Reading a minibinder's interface with a DMP19 domain protein

The surface this binder covers is mostly helical, a mix of exposed aromatic and aliphatic side chains with charged and polar ones among them. It belongs to a DNA mimic protein DMP19 C-terminal domain-containing protein from Pseudomonadota. The binder has 87 residues and meets it mainly through helices 1 and 4.

Target sequence: MKGAGWTLDALSDEDQQLVALWRMEADINNGGFMQFQCNWGDPTCQLALRALQAMGAMQTHAILAGMRGLLDRLEDDPAIEELADLYDALSEDEQQALEAFEDAYFERPEDLARLGLLHFGAERL

Starting binder: MSKEKLREILIEEYEYARSGREGGGEPLMNAVYKTFFYEEIEKLEEKVREVAKKMGASEEEEEKVYERIKRNLEFLQALLAIVDSRR

Here is the predicted structure of the unmutated complex.
């Protein structure tokens, strides 16, 4: 799925990471991992993983990486073009694992706003 | 220039993310987003209560939606502060 990633090519890698973190948080809080993945695809997910690691959000990183791993089986499936296609392609066990990762995400193991300000802000180390 | 562009992207992405697929988001959350603007965060609790009452949502559902939207807006504000701190 092609999202708004076309506009990111002119941004630095750091600024692309900021946008990916925003896409991650906004979509997951609204419609979960499937909304995030369907709207933005794997390039944004990989940027978000890199950003989470860079700012030290390692529990959130592990959760997102776990979710992404559930999609490995579907990576090259040309039939997956929409949110409904992606969710329907998951087995019942994979859907249950997805829900568990979402539950963990919503436990909020790290303060992402604070870590983001510390790492990406003007007064960063 | 690129600072203003990045700021614009984050705000446009907010609008895109909250408009997601209607089947993917929670009904109360989507209803609040349809009538709420990110600049009015101090009015968020009132808006959520208003929409929740109209839809007959439980107090638990109202609290959940309020906390998720508030968290989103606080994160967006943190990102905008990062951007604004750029020269």

Every structure and binding effect here comes from computation, and none has been measured. Each variant is made from and compared with the parent, meaning the best design so far. Mutations are always in the binder.

1. A17L is predicted to boost binding. In helix 1, the small alanine rests against target A26, whereas the leucine lies against target N30. The longer side chain probably covers surface that a methyl group cannot reach. This variant becomes the parent.

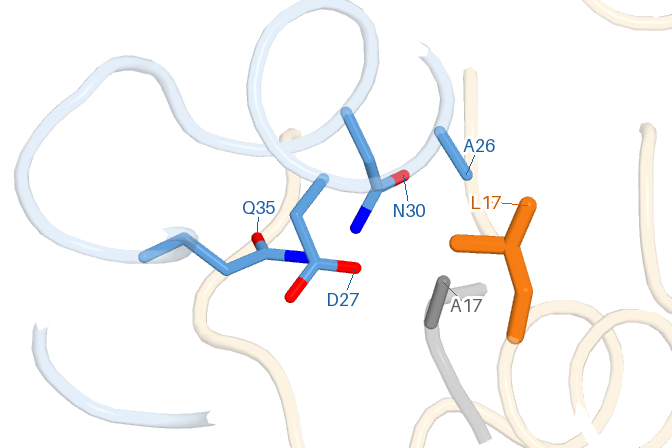
A17L near target A26, D27, N30 and Q35, with the old side chain in gray, the new one in orange and target residues in blue. In every panel, a dashed line is a polar contact in that particular model; a bond that most other predictions lack is treated as absent in the text.

2. G23I leaves predicted binding about the same. The loop glycine only grazes target Q35, while isoleucine reaches target L83 and makes a backbone hydrogen bond to target N39. However, binder E22 now sits near the like-charged target D27, and binder L10 loses its backbone hydrogen bond to target W22. Gains and losses may cancel, and the parent stays.

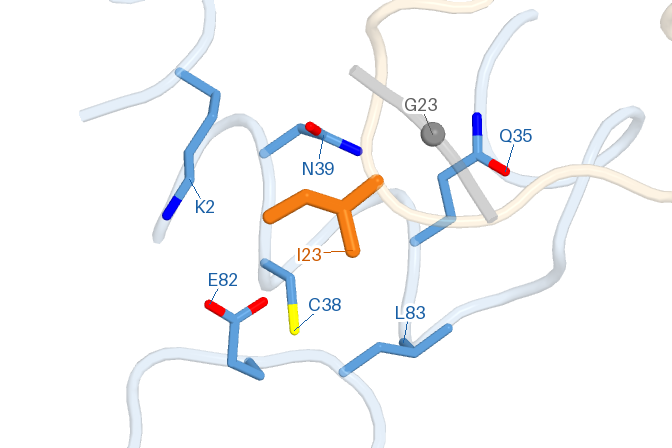
G23I with target Q35, N39 and L83.

3. Together, L6K, G24K and E74L are predicted to diminish binding. Binder K6 adds a salt bridge to target D15, but binder R86 loses its own to that residue, and binder I9 and L10 come away from target V19. The other mutated positions hardly meet the target before or after. The lost nonpolar contact may matter, though no single mutation can be blamed. All are dropped.

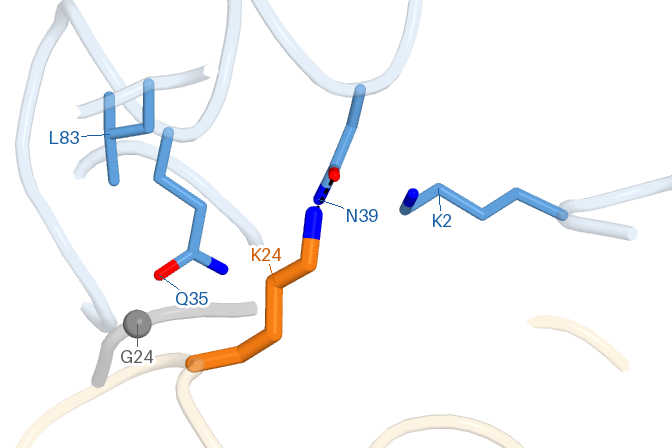
G24K with target K2, Q35, N39 and L83.

4. The variant with I9M, N72R and A81I is predicted to bind worse. Binder M9 trades target L11 for W6, and binder I81 settles against target L117. In helix 4, R72 hydrogen-bonds to the backbone of target A26 and N29 and reaches target N30, which binder L17 no longer touches. The long arginine may be displacing that leucine, but its effect is not isolated. The parent is unchanged.

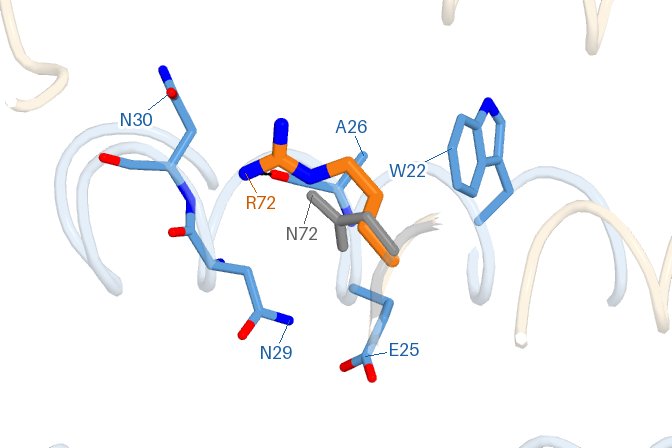
N72R with target W22, E25, A26, N29 and N30.

5. R71A is predicted to bind better. The helix 4 arginine lies against target R108, putting positive charge beside positive charge. Alanine only brushes target E25, N29 and R108, so the gain probably comes from relieving repulsion. Removing an unfavorable contact can be as useful as adding a favorable one. R71A is carried forward.

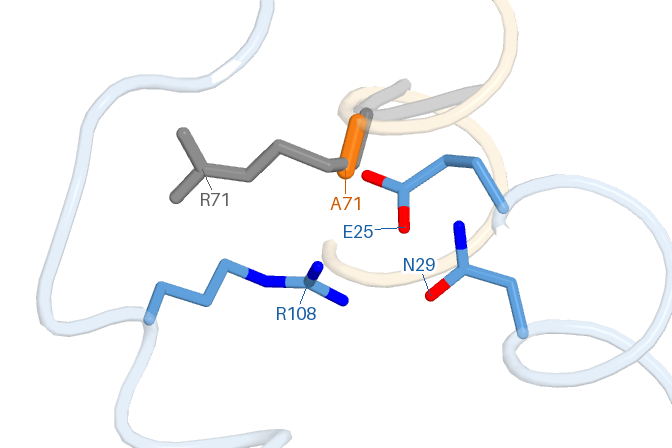
R71A with target E25, N29 and R108.

6. With E13L, the binder is predicted to bind far worse. The parent's glutamate in helix 1 lies among target W6, R23 and W40 and forms a salt bridge with R23. Leucine might seem suited to tryptophan neighbors, but it cannot pair with the arginine, and that loss is a likely cause. The variant has no reliable modelled placement, so its contacts cannot be read. Glutamate stays.

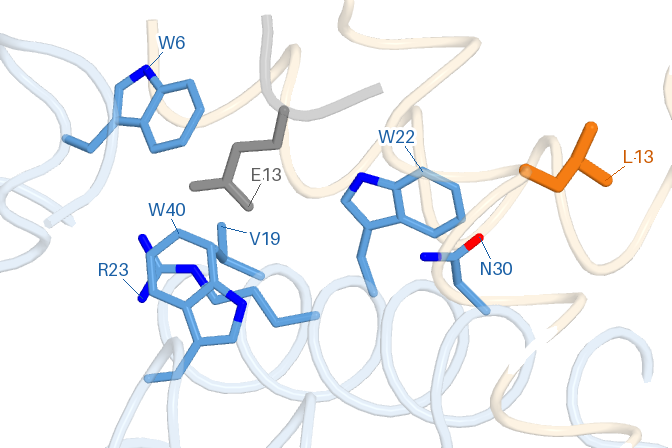
E13L laid onto the parent's pose, with target W6, W22, R23 and W40.

7. E22K makes little difference to predicted binding. The loop glutamate skims target K2, N30, Q35 and N39, while lysine leans on N30 and makes a backbone hydrogen bond to N39. Tolerance of a charge reversal suggests that this position supplies no important electrostatic interaction. The mutation is not kept.

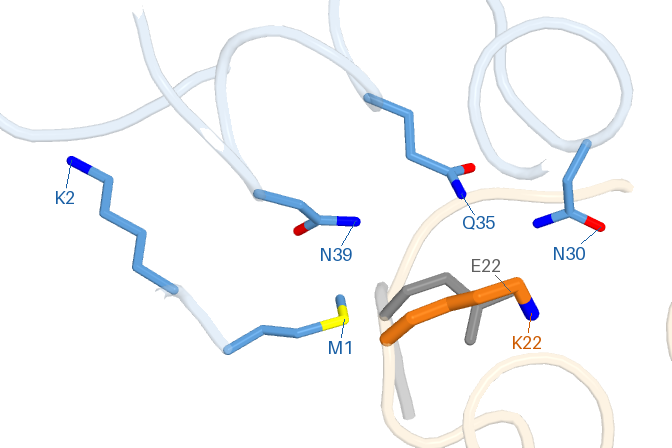
E22K with target K2, N30, Q35 and N39.

8. Combining L10I, E13D and E26D leaves predicted binding roughly level. Binder I10 keeps its hold on target W22 but leaves V19, and binder D26 gains a backbone hydrogen bond with target N30. The shorter D13 still forms the salt bridge to target R23. Set beside E13L, this suggests that the acid group matters more than the exact length of the side chain. The parent stands.

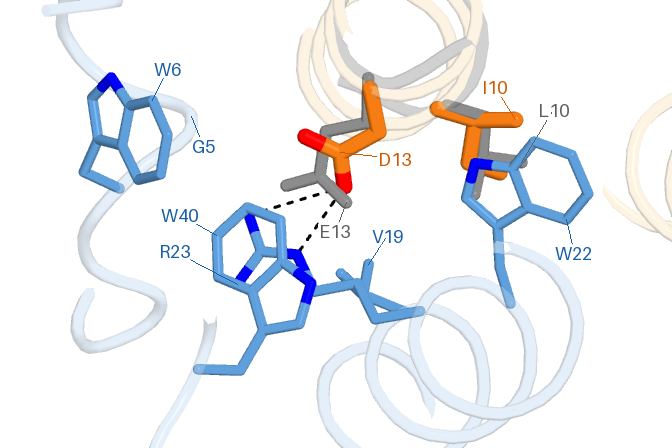
E13D and L10I with target W6, V19, W22, R23 and W40.

9. I9F, E13Y and R68H are jointly predicted to diminish binding. Binder F9 adds contact with target W6, and binder H68 stays beside target F106 while hydrogen-bonding to the backbone of target N29. Binder Y13 spreads across target M1, W22, A26 and W40 and hydrogen-bonds to target D27, but the R23 salt bridge is gone. That loss would fit the E13L result, although the other mutations may contribute. None is retained.

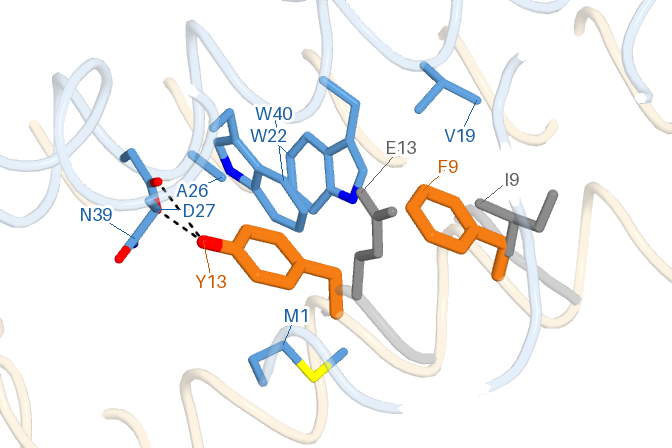
E13Y and I9F with target V19, W22, A26, D27 and W40.

10. Q77N has essentially no effect on predicted binding. Neither amide makes a lasting contact with the target from this spot on helix 4, so shortening the side chain gives the interface little to respond to. The parent keeps its glutamine.

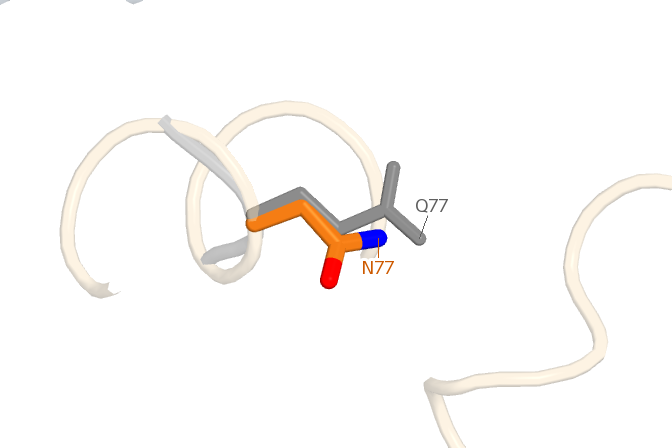
Q77N, with no target residue close enough to be drawn.

11. I9L is predicted to bind about as well as the parent. Both isomers touch target V19 from helix 1, and leucine also reaches target W6. This nonpolar spot appears to accept either shape, with no evident reward for the extra contact. Isoleucine remains.

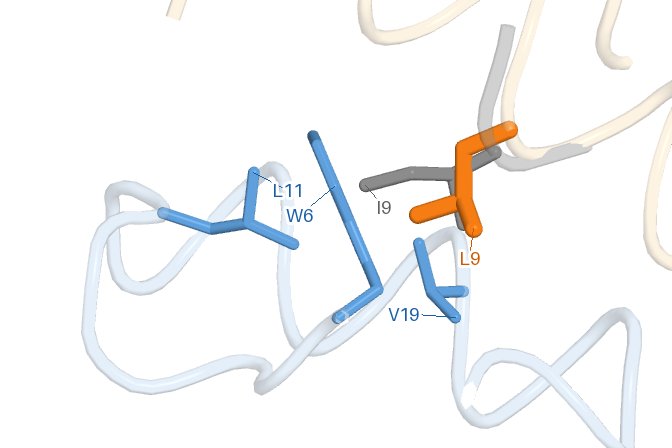
I9L with target W6, L11 and V19.

12. Predicted binding holds steady with A71V. Valine makes fuller contact with target R108 than alanine does, without bringing back a positive charge. This supports the inference that R71A helps by removing charge and that the smallest side chain is not essential. Alanine stays in the parent.

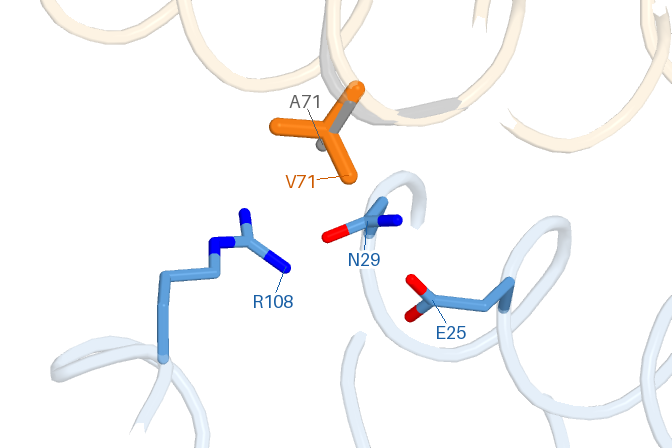
A71V with target E25, N29 and R108.

13. The variant carrying E22Q, E74P and L76V is predicted to bind far worse. Binder Q22 meets target N39, binder V76 still touches target W22, and position 74 remains on the fringe of target A113. Elsewhere, binder I9 leaves target V19 and binder M29 leaves target N29. Proline lacks the backbone NH that a helix needs, so distortion of helix 4 is a plausible cause, though P74 is not tested alone. The set is discarded.

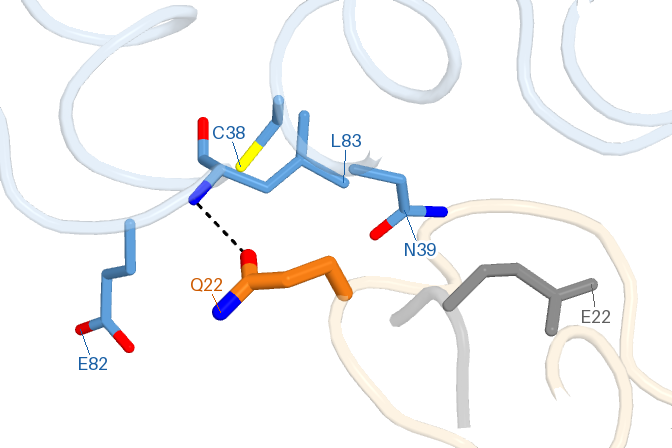
E22Q, with the old binder laid onto the new pose, near target C38, N39, E82 and L83.

14. L76F is predicted to leave binding much as it is. Phenylalanine sits against target W22 just as leucine does. Binder L17 gains contact with that tryptophan, while binder L10 and N72 lose hydrogen bonds to target W22 and N29, respectively. There seems to be room for a ring but no net benefit, so leucine is retained.

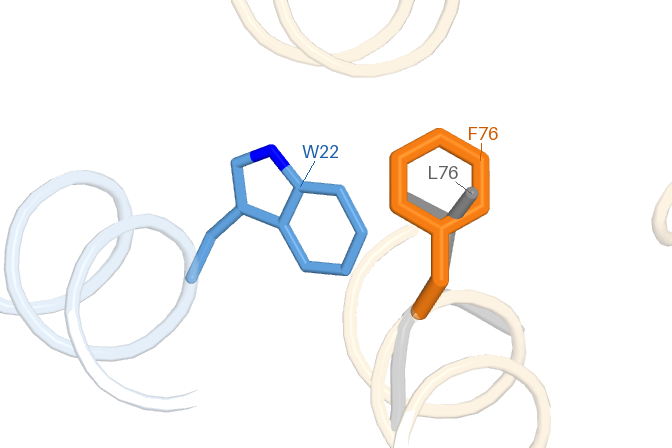
L76F beside target W22.

15. Y16W, G24Q and F75M together are predicted to boost binding. In helix 1, W16 gives up the tyrosine's hydrogen bond to the backbone of target M1 but lies against target M1, K2, W6 and W40. In the loop, Q24 hydrogen-bonds to target Q35 and N39, as glycine's lack of a side chain would not allow. In helix 4, M75 keeps target E25, L112 and A113 while releasing L21 and W22. Binder R21 also gains a salt bridge with target D27. Broader aromatic contact and new polar pairings could both help, but the credit cannot be divided. All three mutations enter the parent.

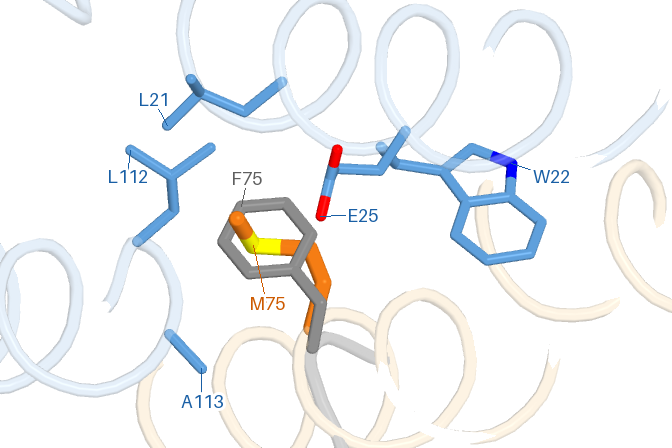
F75M with target L21, W22, E25, L112 and A113.

16. M29R is predicted to bind worse. The helix 2 methionine lies across target N29 and N30. Arginine keeps N30 and hydrogen-bonds to its backbone but loses N29, and binder E13 loses a hydrogen bond to target W22. The new bond may not repay the lost contact and the cost of taking a charge partly out of water. Methionine stays.

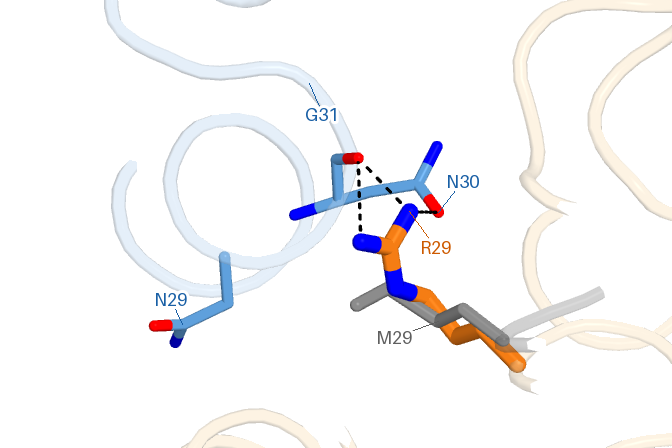
M29R with target N29, N30 and G31.

17. R87Q brings no real change in predicted binding. Neither side chain at the binder's C-terminus engages the target consistently. Contacts shift around binder L10, E13, W16 and N72, but this distant mutation offers no clear explanation for that. The parent is kept.

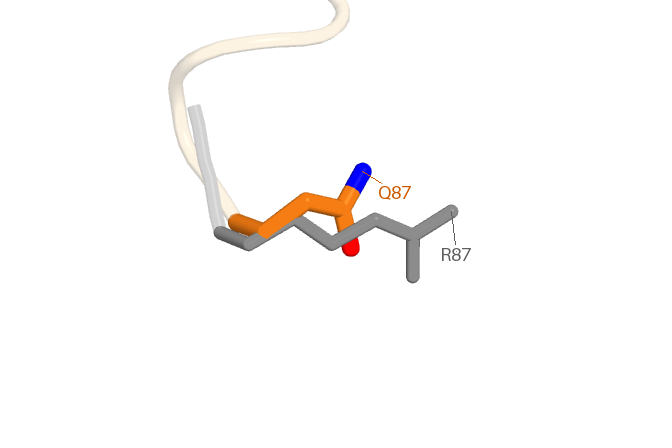
R87Q, with no target residue near enough to be drawn.

The best design is variant 15, which carries Y16W, A17L, G24Q, R71A and F75M. It is predicted to bind far better than the starting binder, and its interface is modelled with confidence.

Final binder: MSKEKLREILIEEYEWLRSGREGQGEPLMNAVYKTFFYEEIEKLEEKVREVAKKMGASEEEEEKVYERIKANLEMLQALLAIVDSRR

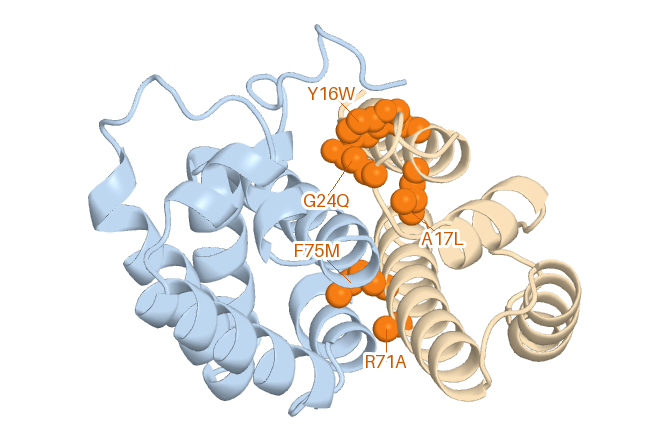
The whole final complex, with the target in pale blue, the binder in pale orange and side chains that differ from the start as orange spheres.

For this target, the predictions favor a largely nonpolar cover over W22, supplied by binder L10, Y14, L17, L76 and L79 alongside the polar N72. Binder M75, A78 and I82 extend that cover across target L112, A113, L117 and F120, while an aliphatic residue at binder position 9 meets target V19. Binder R86 pairs with target E14 and D15. Several of these positions are never mutated, so their roles rest on modelled contacts alone.

The clearest preference is for an acid at binder position 13, facing target R23. The predictions also favor a small, uncharged residue at binder position 71 beside target R108, leucine over alanine at 17, and methionine over arginine at 29. Tryptophan at 16, glutamine at 24 and methionine at 75 are supported only as a set.

They argue against giving up the salt bridge to target R23, placing positive charge beside target R108 and, less certainly, putting proline into helix 4. The substitutions tried singly at binder positions 22, 23, 77 and 87 make little predicted difference, and an added contact is no guarantee of a predicted gain.